The target is a two-component system response regulator from Candidatus Taylorbacteria: MRYNTNTMNDKALAGIKMVWVEDDKFLANMVGKRMTETGAELVQVVDGAKAFDVVKATQPQVVVLDLLMPNVDGFEILRKIKSNEDTKHIPVIVLSNLGQKSEVDRAKELGAEKFIIKATVGLDQIVPEIVHALKKN

The starting binder is a helical minibinder of 85 residues: MSLQDAKDMLNYAKEVYGRAGSISNKMFRKKTEVVGDALFEIGGEKWKRNYDQLIAAAQAKDYKRIFELLDKVIKDLKKEIKRLQ

Folding the sequences together gives this model.
Amino acid sequence: MRYNTNTMNDKALAGIKMVWVEDDKFLANMVGKRMTETGAELVQVVDGAKAFDVVKATQPQVVVLDLLMPNVDGFEILRKIKSNEDTKHIPVIVLSNLGQKSEVDRAKELGAEKFIIKATVGLDQIVPEIVHALKKN
Amino acid sequence: MSLQDAKDMLNYAKEVYGRAGSISNKMFRKKTEVVGDALFEIGGEKWKRNYDQLIAAAQAKDYKRIFELLDKVIKDLKKEIKRLQ
Repeated sequence: MRYNTNTMNDKALAGIKMVWVEDDKFLANMVGKRMTETGAELVQVVDGAKAFDVVKATQPQVVVLDLLMPNVDGFEILRKIKSNEDTKHIPVIVLSNLGQKSEVDRAKELGAEKFIIKATVGLDQIVPEIVHALKKN
Repeated sequence: MSLQDAKDMLNYAKEVYGRAGSISNKMFRKKTEVVGDALFEIGGEKWKRNYDQLIAAAQAKDYKRIFELLDKVIKDLKKEIKRLQ
């Protein structure tokens, strides 16, 4: 078996419409370049206050929600998505730097599809999790 | 990590370090975590220690430590850029 991690992620998300919520423009730009290589139709939201409206208008197949947003409560975004009839079916993958039990429990209670601790995975390892979420839904 | 990614991260880390007195402490901590996130998410396992230290210092509000760690990151990125050239 030949290992080629870049090839394994290439086009893995071809044709998949995804909303990625991340409020730092530098990080969003770096992540965006990597996600474009997967073939995803990526909509990035850097203004967290607009995240729910963008999700509703876009109707993506998956939302990735980074909780590192000091001025916006990411759990409130998750709650809005999961309480609205037009969006509650959309799987939401939550990213956090720390996986404190209270954060994990709260995300689960609010209906997150998956909680990923960023310290345990690199960006290329998140792509299979997105694929798994899409297959379950 | 590409040479251009390393240069972009170096410029960003320098800006965070230099702008600390002109932004709020809360924003400085956020940007410190962004430096860590970028290093690990884009640069991979090689940068895990830098990431862990930056996140811990930011969450502890240990500003003296944050400056030490950012200075170390800047030095490490300069070495990486030389290696990639």

The site combines a nonpolar patch (target F26, L27 and M30), an acidic stretch (E22, D23 and D24), loops carrying L68, P70, N97 and L98, and a segment running from K118 to L123. The binder lays its second helix across this surface, with the first and third helices on either side. All effects on binding described here, like the structures themselves, come from a structure prediction model and not from experiments.

Each design is compared with the parent sequence, meaning the best one so far. Mutations always refer to binder positions.

Q: Binder Y51, on the third helix, rests against target N97 and A119, hydrogen bonding to N97 and to the A119 backbone. What does Y51L do?

A: Predicted affinity increases, and Y51L enters the parent sequence. Leucine keeps only the A119 contact. Elsewhere, binder V34 and A38 reach target L27 and M30 respectively, while binder D5 and M9 lose M30. The smaller side chain may let the binder settle differently, making up for the lost hydrogen bonds.

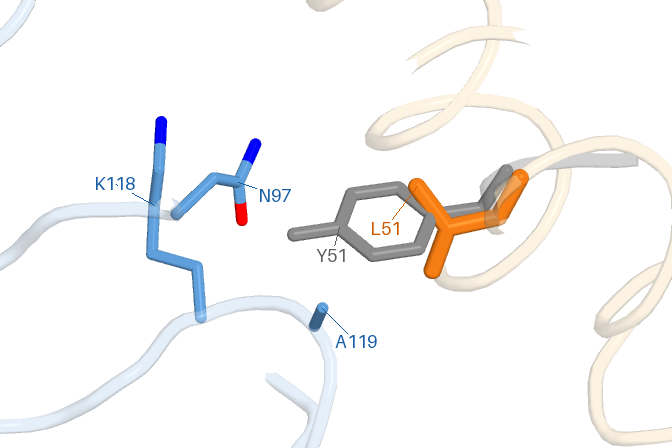
Y51L beside target N97, K118 and A119, with the old side chain in gray, the new one in orange and target residues in blue. Throughout, dashed lines are the polar contacts of just the one model drawn; the discussion ignores those that don't recur across predictions.

Q: On the second helix, binder D37 makes a salt bridge with target K118 and a hydrogen bond to N97. How does D37T fare?

A: Predicted affinity is about the same, so the parent sequence keeps D37. Threonine gives up both polar interactions and touches target L27 instead, which may be a roughly even trade.

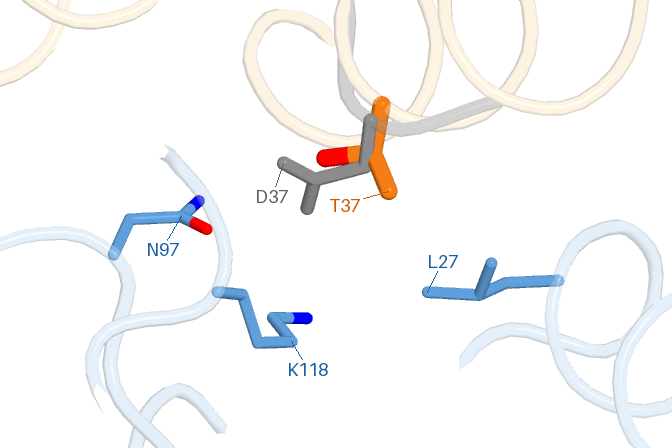
D37T with target L27, N97 and K118.

Q: Binder I55 sits on the third helix, against target N97. What happens with I55Y?

A: The mutation is predicted to weaken binding greatly and is dropped. Tyrosine touches both N97 and A119, but other contacts shift, and the losses include the salt bridge from binder K30 to target E22. Making room for the ring may disturb the fit farther away.

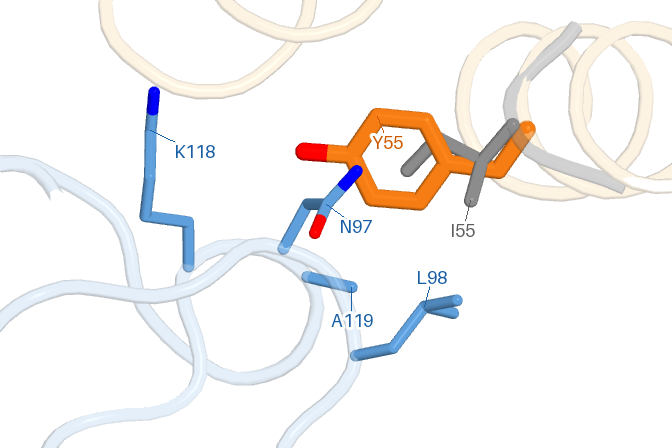
I55Y near target N97, L98, K118 and A119.

Q: Binder K26, early in the second helix, lies against target P70 and hydrogen bonds to its backbone. What is the effect of K26L?

A: Predicted affinity decreases, and K26 stays. Leucine still meets P70, but its hydrocarbon side chain cannot donate a hydrogen bond, which probably accounts for the loss.

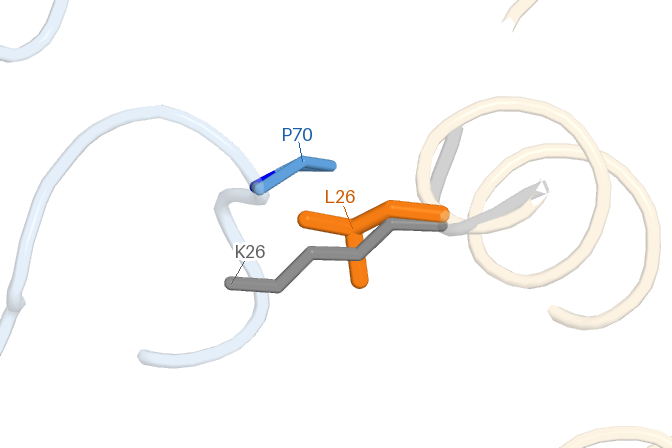
K26L next to target P70.

Q: Farther along the third helix, binder Q59 contacts target L98. What comes of Q59M?

A: There is little change in predicted affinity, and the parent sequence stands. Methionine keeps the L98 contact, and a salt bridge appears between binder D5 and target K33. Pairing a greasier side chain with leucine brings no evident benefit here.

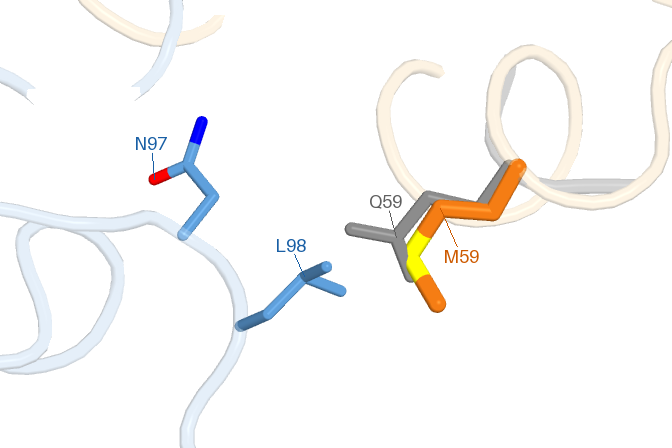
Q59M alongside target N97 and L98.

Q: And what about Q59A, which shortens that same side chain facing target L98?

A: Predicted affinity again holds roughly level, and Q59 remains. Alanine hardly reaches L98. Together with the methionine design, this suggests that the contact contributes little.

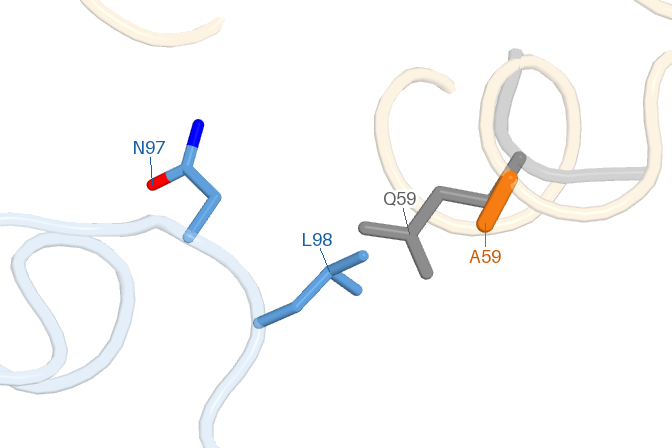
Q59A alongside target N97 and L98.

Q: I55M gives the binder a flexible, unbranched side chain where isoleucine meets target N97. How does this design do?

A: Predicted affinity decreases sharply, so I55 is kept. The model cannot place this binder reliably, leaving no new contacts to interpret. Since tyrosine also does poorly, the position may need isoleucine's compact, branched shape.

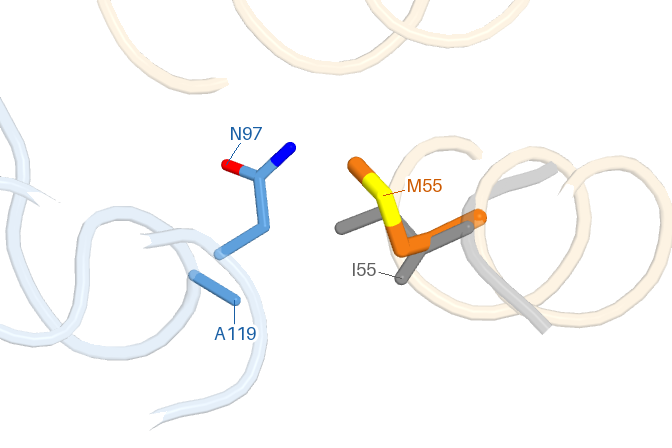
I55M with target N97 and A119.

Q: Binder V34, in the middle of the second helix, nestles against target D24 and L27. What follows from V34Y?

A: This is predicted to weaken binding severely, and valine stays. Tyrosine hydrogen bonds to target D23 and the L68 backbone, while binder K30 loses its salt bridges to E22 and D23 and its own bond to that backbone. The ring appears to displace a lysine whose interactions are worth more than the new ones.

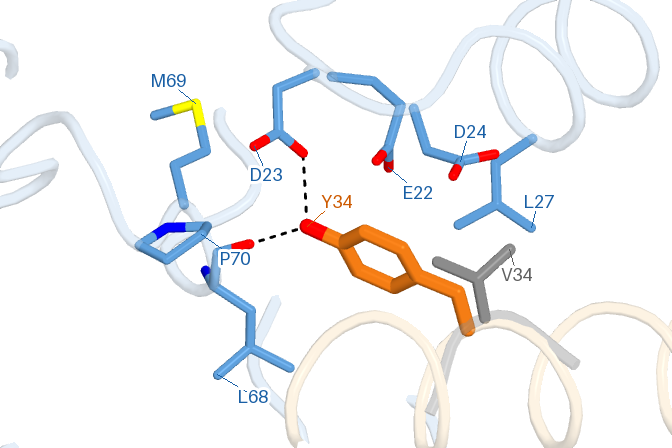
V34Y among target E22, D23, D24, L27, L68 and P70.

Q: Binder I42, late in the second helix, leans on target M30. What does I42S do?

A: A large decrease in predicted affinity leaves the parent sequence as it is. Serine only grazes M30, and is probably too small and polar to cover that nonpolar surface.

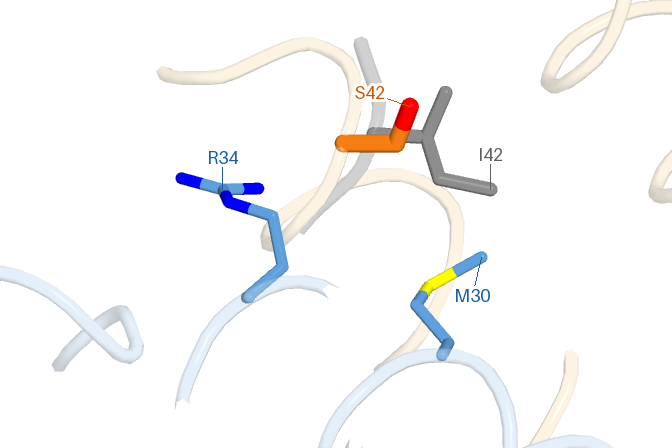
I42S facing target M30 and R34.

Q: The binder now has L51 touching target A119. What is the result of L51W?

A: Tryptophan is predicted to weaken binding substantially and is not adopted. No dependable binding arrangement emerges, so contacts cannot explain the result. The double ring may simply be too bulky here.

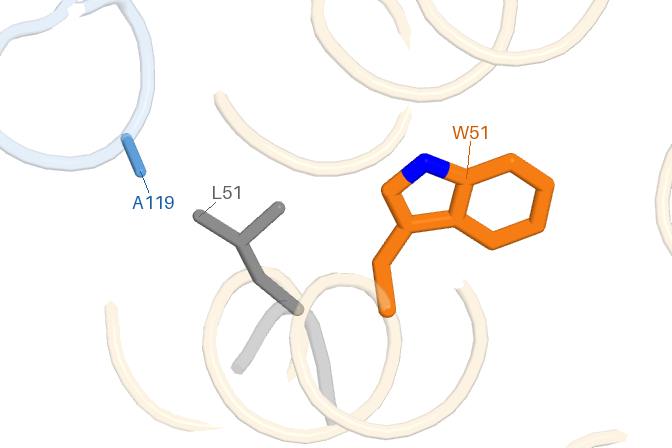
L51W laid onto the parent sequence's pose, beside target A119.

Q: Binder E41, on the second helix, contacts target M30 and L123 and hydrogen bonds to the L123 backbone. How does E41Q compare?

A: The mutation is predicted to strengthen binding and joins Y51L in the parent sequence. Glutamine lies against target G122 and hydrogen bonds to the backbone of K118, V121 and L123. Its amide can both donate and accept hydrogen bonds, whereas charged glutamate only accepts, so it likely matches this run of backbone groups better.

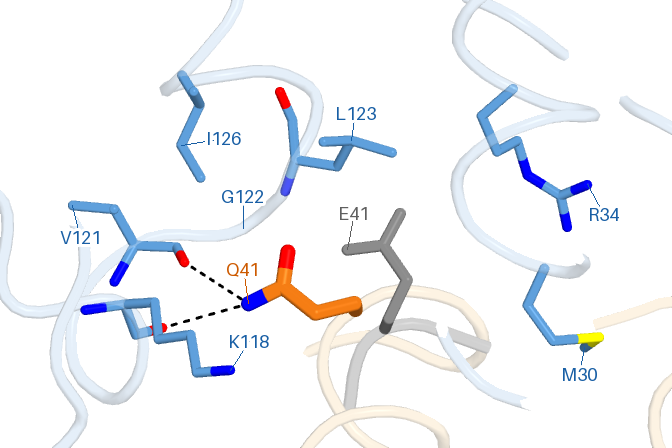
E41Q with target M30, K118, V121, G122 and L123.

Q: In this parent sequence, binder I42 touches both M30 and R34 of the target. What happens with I42M?

A: Predicted affinity is essentially unchanged, and isoleucine is retained. Methionine loses R34 but holds on to M30, suggesting that nonpolar contact with M30 is the main job of this position.

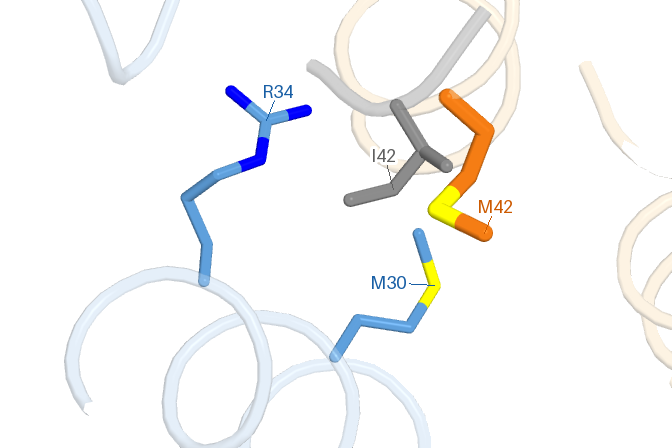
I42M facing target M30 and R34.

Q: L51Y restores the binder's original tyrosine where leucine contacts target A119. What does it do with Q41 present?

A: Predicted affinity barely moves, so L51 stays. Tyrosine recovers its hydrogen bonds to target N97 and the A119 backbone, while binder D37 comes close to the similarly charged target D66. Leucine's earlier advantage is no longer apparent, which suggests that the value of a mutation here depends on the residue at binder position 41.

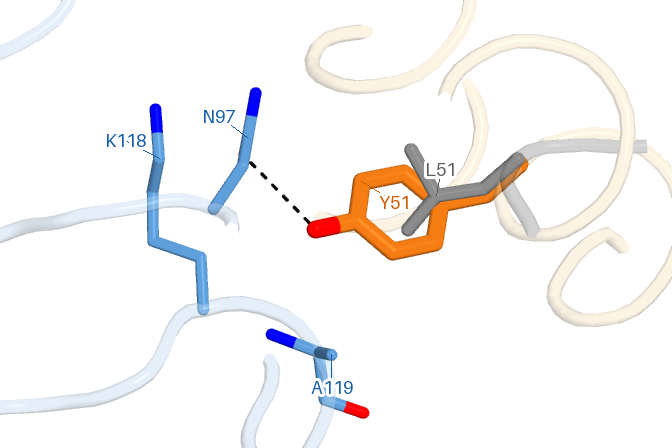
L51Y near target N97, K118 and A119.

Q: On the first helix, binder M9 lies against target F26 and M30. How does M9I turn out?

A: Predicted affinity increases, and M9I is carried forward. Isoleucine touches the same residues, and binder A38 loses its contact with F26, so the contacts do not explain the gain. One possibility is that a less flexible side chain gives up less freedom on binding.

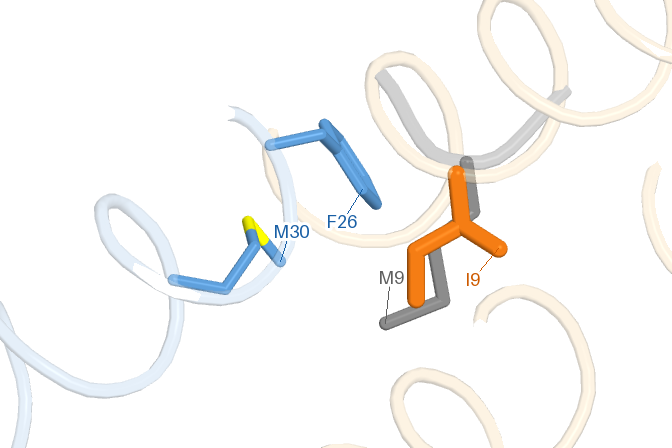
M9I against target F26 and M30.

Q: Binder Q41 touches target G122 and bonds to the backbone of K118, V121 and L123. What is the effect of Q41I?

A: It is predicted to weaken binding, and the parent sequence keeps glutamine. Isoleucine contacts L123 but makes none of those hydrogen bonds. Like glutamine it is neutral, so removing glutamate's charge is probably not all that this position needs.

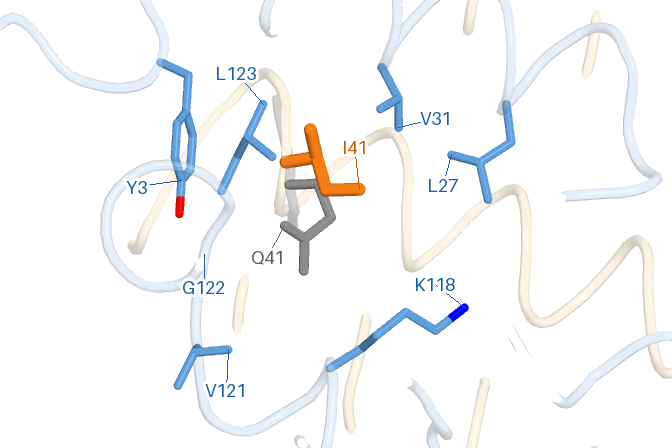
Q41I among target L27, K118, V121, G122 and L123.

Q: I42K introduces a positive charge where the binder's isoleucine meets target M30 and R34. How does the design fare?

A: Predicted affinity decreases steeply, and the mutation is discarded. Lysine still touches M30 but not R34, and binder D5 and I9 both lose M30. A charge beside a nonpolar patch and a positive arginine is likely unfavorable. That fits the pattern at this position, where methionine is tolerated and serine is not.

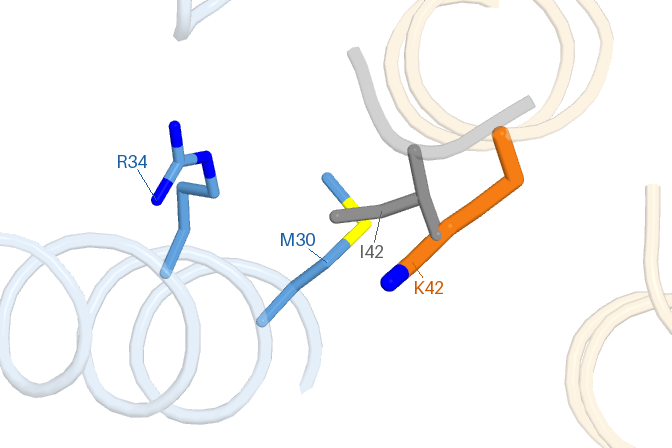
I42K facing target M30 and R34.

Q: L51F replaces the binder leucine at target A119 with a ring lacking tyrosine's hydroxyl. What does it do?

A: Phenylalanine is predicted to weaken binding, so leucine remains. The ring reaches target N97, K118 and A119, but binder D37 approaches the negative target D66, and binder D8 and M27 lose target F26 and P70 respectively. Aromatic bulk here may strain the overall fit, a cost that tyrosine can at least partly offset with hydrogen bonds.

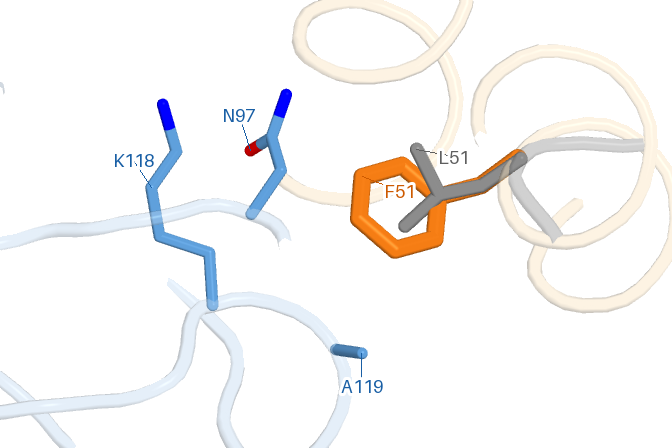
L51F near target N97, K118 and A119.

The best design overall is M9I/E41Q/Y51L, with a confidently modelled interface and a predicted affinity far above that of the starting binder.

Its sequence is: MSLQDAKDILNYAKEVYGRAGSISNKMFRKKTEVVGDALFQIGGEKWKRNLDQLIAAAQAKDYKRIFELLDKVIKDLKKEIKRLQ

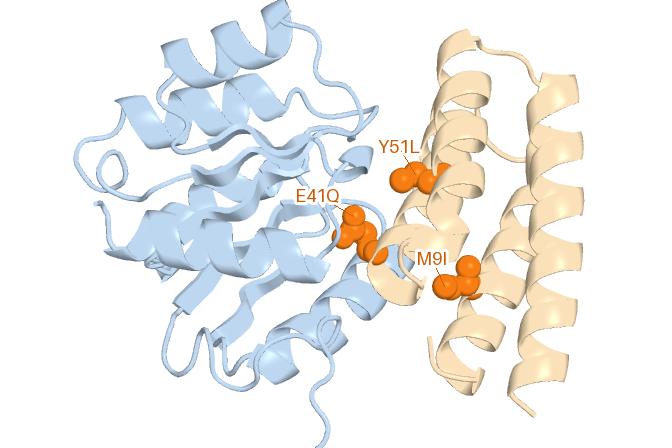
The whole final complex, with the target in pale blue, the binder in pale orange and the M9I/E41Q/Y51L side chains as orange spheres.

Against this target, the predictions favor a second helix that supplies well-placed polar groups. Binder position 41 does best with glutamine, whose amide pairs with the target backbone at K118, V121 and L123. Position 26 prefers lysine, which bonds to the backbone of target P70, over leucine. Binder K30 is never mutated, but its salt bridges to target E22 and D23 look worth protecting, with a small residue such as valine at position 34 to leave it room.

Around these, the predictions favor medium-sized nonpolar side chains: isoleucine at binder position 9 against target F26 and M30, isoleucine or methionine at 42 against M30, and isoleucine at 55 against N97. Leucine suits position 51 by target A119, with tyrosine comparable once Q41 is present. Binder positions 37 and 59 tolerate the substitutions tried.

The changes to avoid, according to the predictions, are tyrosine at binder position 34, tyrosine or methionine at 55, phenylalanine or tryptophan at 51, isoleucine at 41, and a small polar or positively charged residue at 42. On this surface, a larger side chain that gains contacts locally often costs the binder others elsewhere.